Shaping a minibinder for a winged helix DNA-binding protein

The starting design is a 66-residue minibinder with three helices. Helix 1 reaches from the target's V59–V63 stretch across P37 and E38 to T20, E21 and I24. Helix 2 follows the target helix bearing V9, T13 and I17, and helix 3 sits by the target's N-terminus. The target is a winged helix DNA-binding protein from Planococcaceae. All structures and outcomes here are computed predictions, not measurements.

Target sequence: MDKRIKEAVDLFTDVMIYGTERVIKKVDHPLWNEYSPEQMQMLKFIYKEGTVTSSRLAVLQGVNKSAISNRLKKLLQDELVQIAESKDKRQKLLEITDEGEAKMRQSDAALTAYIEKLMLEQVEDEEIDQFLHIFRKLKDILIIDEV

Starting binder sequence: SREELERALSSLNRSPAEFIRALRHGAPDLAEVRRRFRESQLRFFGVLIGLIRGEDPEEHVAELMQ

The two are predicted to dock like this:
Amino acid sequence: MDKRIKEAVDLFTDVMIYGTERVIKKVDHPLWNEYSPEQMQMLKFIYKEGTVTSSRLAVLQGVNKSAISNRLKKLLQDELVQIAESKDKRQKLLEITDEGEAKMRQSDAALTAYIEKLMLEQVEDEEIDQFLHIFRKLKDILIIDEV
Amino acid sequence: SREELERALSSLNRSPAEFIRALRHGAPDLAEVRRRFRESQLRFFGVLIGLIRGEDPEEHVAELMQ
């Protein structure tokens, strides 16, 4: 492996670990007392998929269907998620509601505002543009293997 | 393989939520949860590099975990 690629992976991994620790230490939102990190992550997956089965969510979150059912229960009860209209009742498709999207966006905004503040204090505009350019290339590489 | 990438991605998706939960509750196993988080990230990159280059993903994973 190229030593620069290994260093880049190690640095990215360290940034993710220490960045998560710093964000959780500094940012709090009332929604995180009501919903677990796994439930908030599930909401994002449902939003990104548009419609999704519970079996697909189990794959996405890396857990069994029992854990998915437990997470979904409160999201369905609180109407953050609903069962999509479908002609085939054997296939239950889950989708995010307007309230679910609003709560997802509130949670994301709290994290984004803190991250933006840190970046604007410490990182130059040109460095942000370079980071975006590199990450867009990485995204394109990752999508090459779809289907 | 595509199956290896999907397993690595599932593990990668689970680990941040576990880590955040441990941080919020001050869990006694925080060091272990942090270690699993790091390992899931390194494994994902090793599998990804192997898939992109047509090489053995476990060789790349082993090198990254050094």

Every substitution is in the binder, and each mutant is compared with the current lead, initially the starting design.

1. How does I20G alter the interaction with the target? Result: The predicted interaction is diminished. In helix 1, I20 rests against target I24 and P37, whereas the mutant cannot be placed reliably. Glycine removes the hydrophobic side chain and loosens helices, either of which could explain the loss.

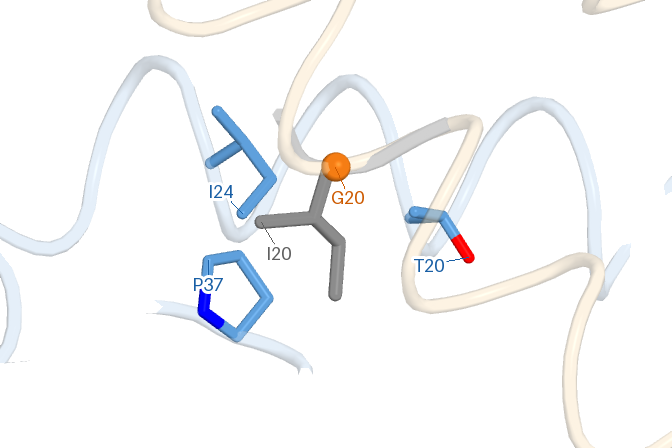
I20G near target T20, I24 and P37, with the old side chain gray, the new one orange and target residues blue. Each close-up shows one of several predicted models, with close polar atoms joined by dashes; the text follows the consensus of the predictions, so the two can differ.

2. What's the likely effect of A17Y? Result: Likely no real change. Tyrosine keeps this helix 1 position's contacts with target P37 and E38 and also reaches target Q41. There seems to be room for a ring but little reward, so alanine stays.

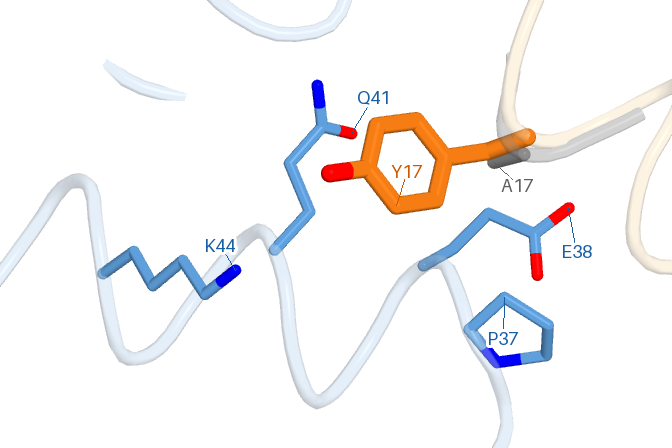
A17Y beside target P37, E38, Q41 and K44.

3. R14V would impair recognition of the target: true? Result: True, predicted recognition is severely impaired. R14, in helix 1, hydrogen-bonds to the backbone of target G62 and touches target V63; with valine, no dependable binding position emerges. A short, branched side chain probably cannot replace arginine's reach and polar tip.

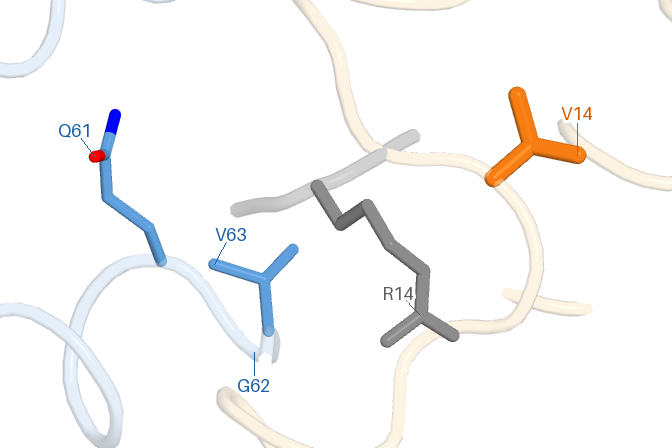
R14V, overlaid on the earlier design's pose, with target Q61, G62 and V63.

4. Compared with the current lead, does S15A improve binding? Result: Yes, predicted binding improves. Neither residue touches the target consistently, so contacts do not explain the gain. Alanine favors helices more than serine and may steady helix 1. This mutant becomes the current lead.

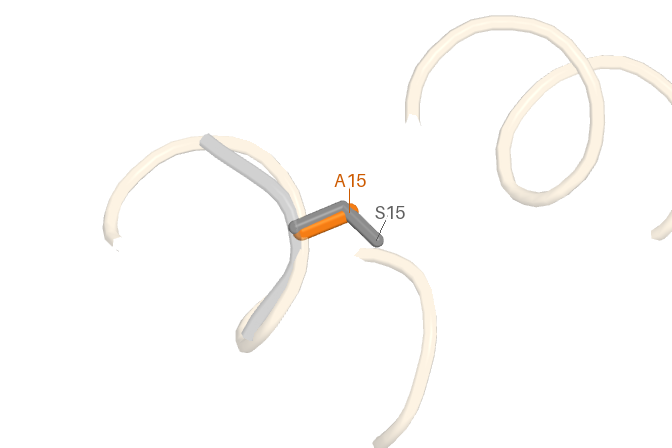
S15A, with no target residue close enough to draw.

5. Is the Q41M mutant worse at binding than the current lead? Result: No, it is predicted to be better. On helix 2, methionine keeps glutamine's contacts with target T13 and M16 and adds target F12. A flexible, nonpolar chain plausibly suits this greasy patch better than an amide, even though binder L23 loses target T20 and binder F37 loses target M16. Q41M is carried forward.

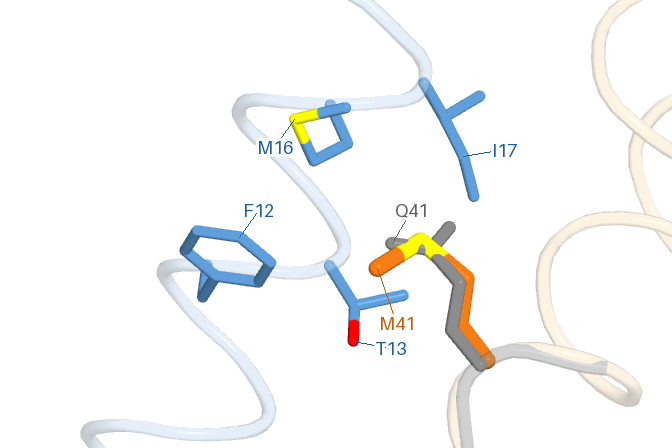
Q41M among target F12, T13, M16 and I17.

6. If F44H is introduced, is binding predicted to drop? Result: Yes, sharply. F44, in helix 2, only grazes target L142, and histidine makes no lasting contact. Binder R24 gains target P37, but binder L48 loses target L142 and binder I49 loses target M1. Phenylalanine may support this end of the helix in a way the smaller, more polar ring cannot.

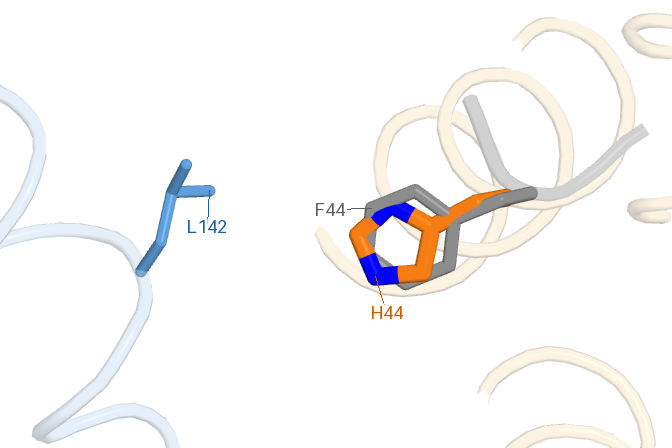
F44H near target L142.

7. How does E63V alter the interaction? Result: The modelled interaction is essentially unaltered. E63, in helix 3, touches target M1 and hydrogen-bonds to its backbone. Valine gives up that bond but contacts both M1 and K6 of the target, suggesting the bond is dispensable. Glutamate stays.

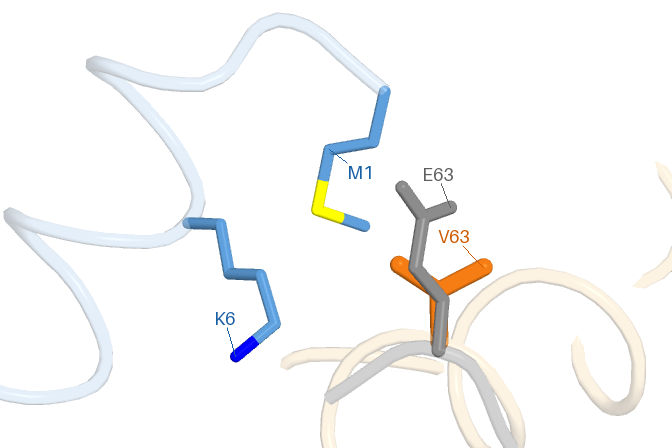
E63V beside target M1 and K6.

8. What's the likely effect of P16F? Result: Likely a gain in binding. Proline has no persistent target contact, while phenylalanine leans on target T20. Binder L23, R24 and M41 gain target T20, P37 and I17, respectively, as binder A17, I20 and M41 lose target P37, T20 and F12. The new ring may help, as may removing a proline from within helix 1. P16F joins S15A and Q41M in the current lead.

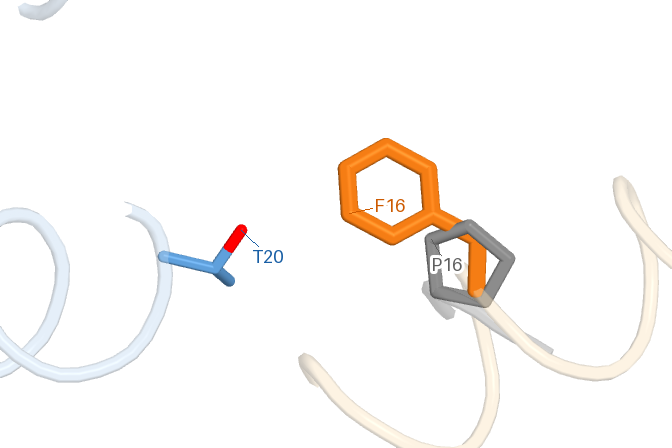
P16F next to target T20.

9. M41I would impair recognition of the target: true? Result: Not true; predicted recognition holds steady. Methionine now touches target T13, M16 and I17, while the branched isoleucine touches target F12 and T13. Nonpolar character seems to matter more here than exact shape. Methionine is retained.

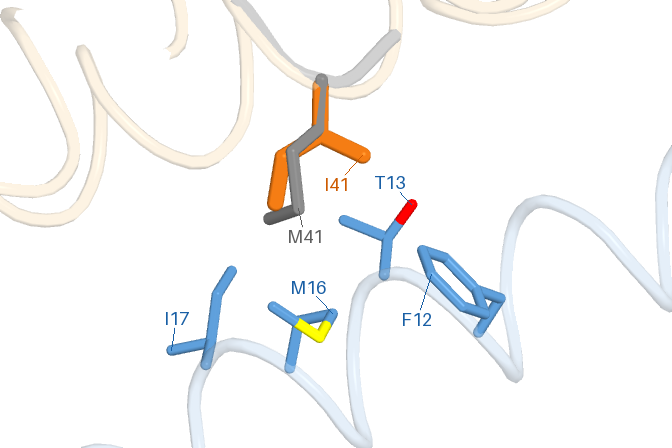
M41I among target F12, T13, M16 and I17.

10. Does L42I improve binding over the current lead? Result: No, predicted binding is on a par. Leucine in helix 2 sits against target T13, which isoleucine merely brushes. Binder R38 trades its packing with that threonine for a hydrogen bond, perhaps compensating, and binder I49 loses target M1. Leucine stays.

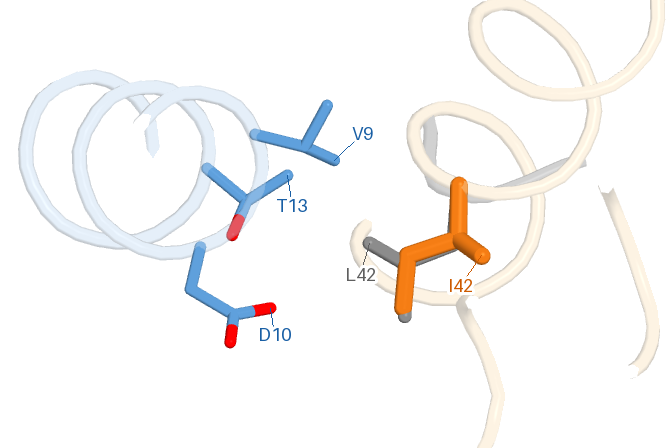
L42I near target V9, D10 and T13.

11. Is the Q66M mutant worse at binding than the current lead? Result: No, they are predicted to be comparable. The binder's last residue skims target K6 as glutamine and has no regular partner as methionine. This tail probably contributes little, and the substitution is not kept.

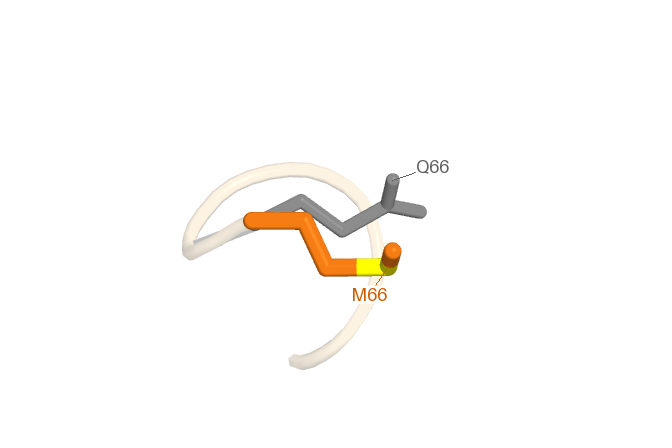
Q66M, with no target residue close enough to draw.

12. With E63R, is binding predicted to drop? Result: No, it is predicted to stay level. Arginine still touches target M1 but lacks the hydrogen bond to its backbone, and binder I49 loses its M1 contact. With acidic, nonpolar and basic residues faring alike, charge appears unimportant here. The current lead is unchanged.

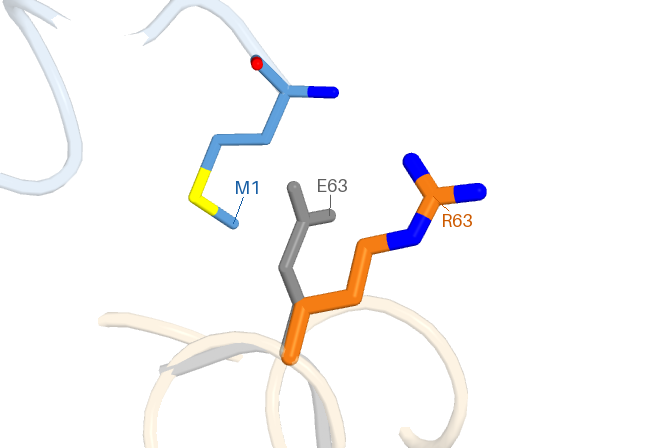
E63R beside target M1.

13. How does F16Y alter the interaction? Result: The predicted interaction is much the same. Both rings lie against target T20, so the hydroxyl seems to add little. Elsewhere, binder R24 gains target I24, binder R38 loses its packing with target T13, and binder M41 shifts from target I17 to F12. Phenylalanine stays.

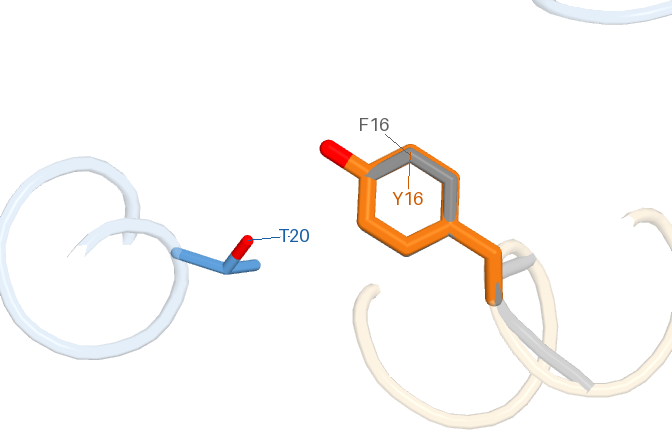
F16Y next to target T20.

14. What's the likely effect of S40D? Result: Likely no real change. Neither residue holds a target contact from this helix 2 position, so the added negative charge presumably has nothing to engage. Neighboring binder M41 swaps target I17 for F12. Serine is retained.

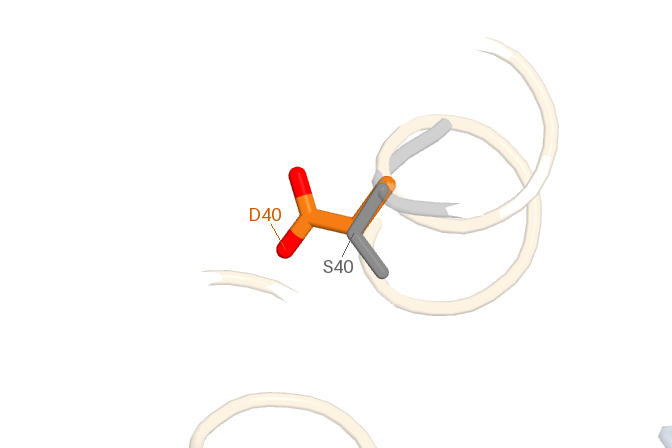
S40D, with no target residue close enough to draw.

15. N13K would impair recognition of the target: true? Result: True, predicted recognition is greatly impaired. In helix 1, lysine preserves the binder's backbone hydrogen bond to target Q41 and the contact with target F45, but loses asparagine's bond to the target L60 backbone. Binder E6 also loses its salt bridge to target R56 and contact with V59, and binder S10 its bond to the target G62 backbone, though binder M41 gains target F12. The longer, charged chain likely disturbs a polar network that the compact amide fits.

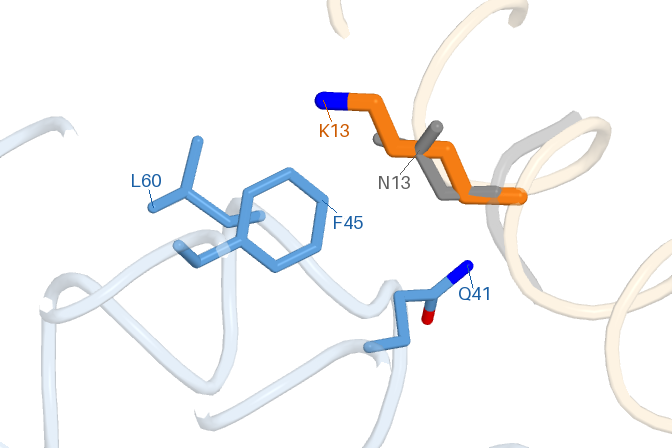
N13K among target Q41, F45 and L60.

16. Does F37Y improve binding over the current lead? Result: No, predicted binding is similar. Either ring on helix 2 meets target I17, and the hydroxyl finds no target partner. Binder M41 again moves from target I17 to F12. Phenylalanine is kept.

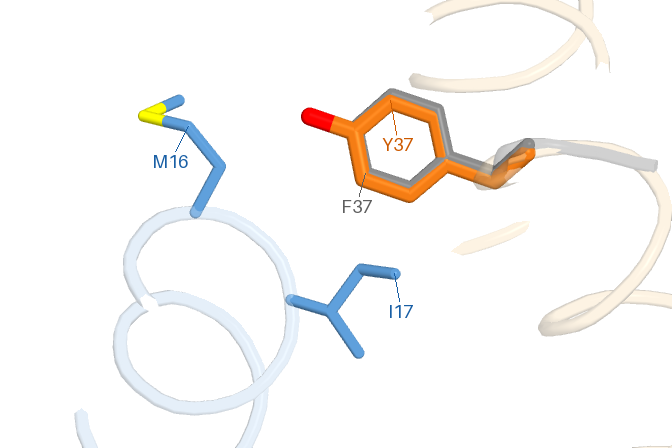
F37Y near target M16 and I17.

The best design overall carries S15A, Q41M and P16F. It is predicted to bind far better than the start, with a confidently modelled interface.

Final binder sequence: SREELERALSSLNRAFAEFIRALRHGAPDLAEVRRRFRESMLRFFGVLIGLIRGEDPEEHVAELMQ

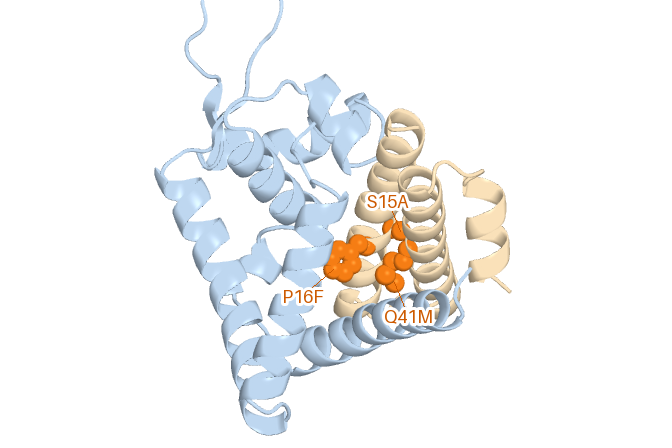
The final complex, with the target pale blue, the binder pale orange and side chains that differ from the start as orange spheres.

What does this target want from a binder? The predictions favor nonpolar cover over the target surface from F12 to I24: methionine or isoleucine at binder position 41, aromatic rings at 16 and 37, and isoleucine at 20, which also reaches target P37. Binder F19, L23 and F45 add to this cover, and binder R21 and R34 form salt bridges with target E38 and E21, though none of these was varied.

Around the target's V59–V63 stretch, the predictions favor asparagine at binder position 13, bonding to the target backbone, and long, polar arginine at 14. They also favor alanine at 15 and phenylalanine at 44, despite little direct contact. Binder positions 17, 40, 42, 63 and 66 tolerate the substitutions tried without clear benefit. The choices to avoid, by these predictions, are lysine at 13, valine at 14, glycine at 20 and histidine at 44.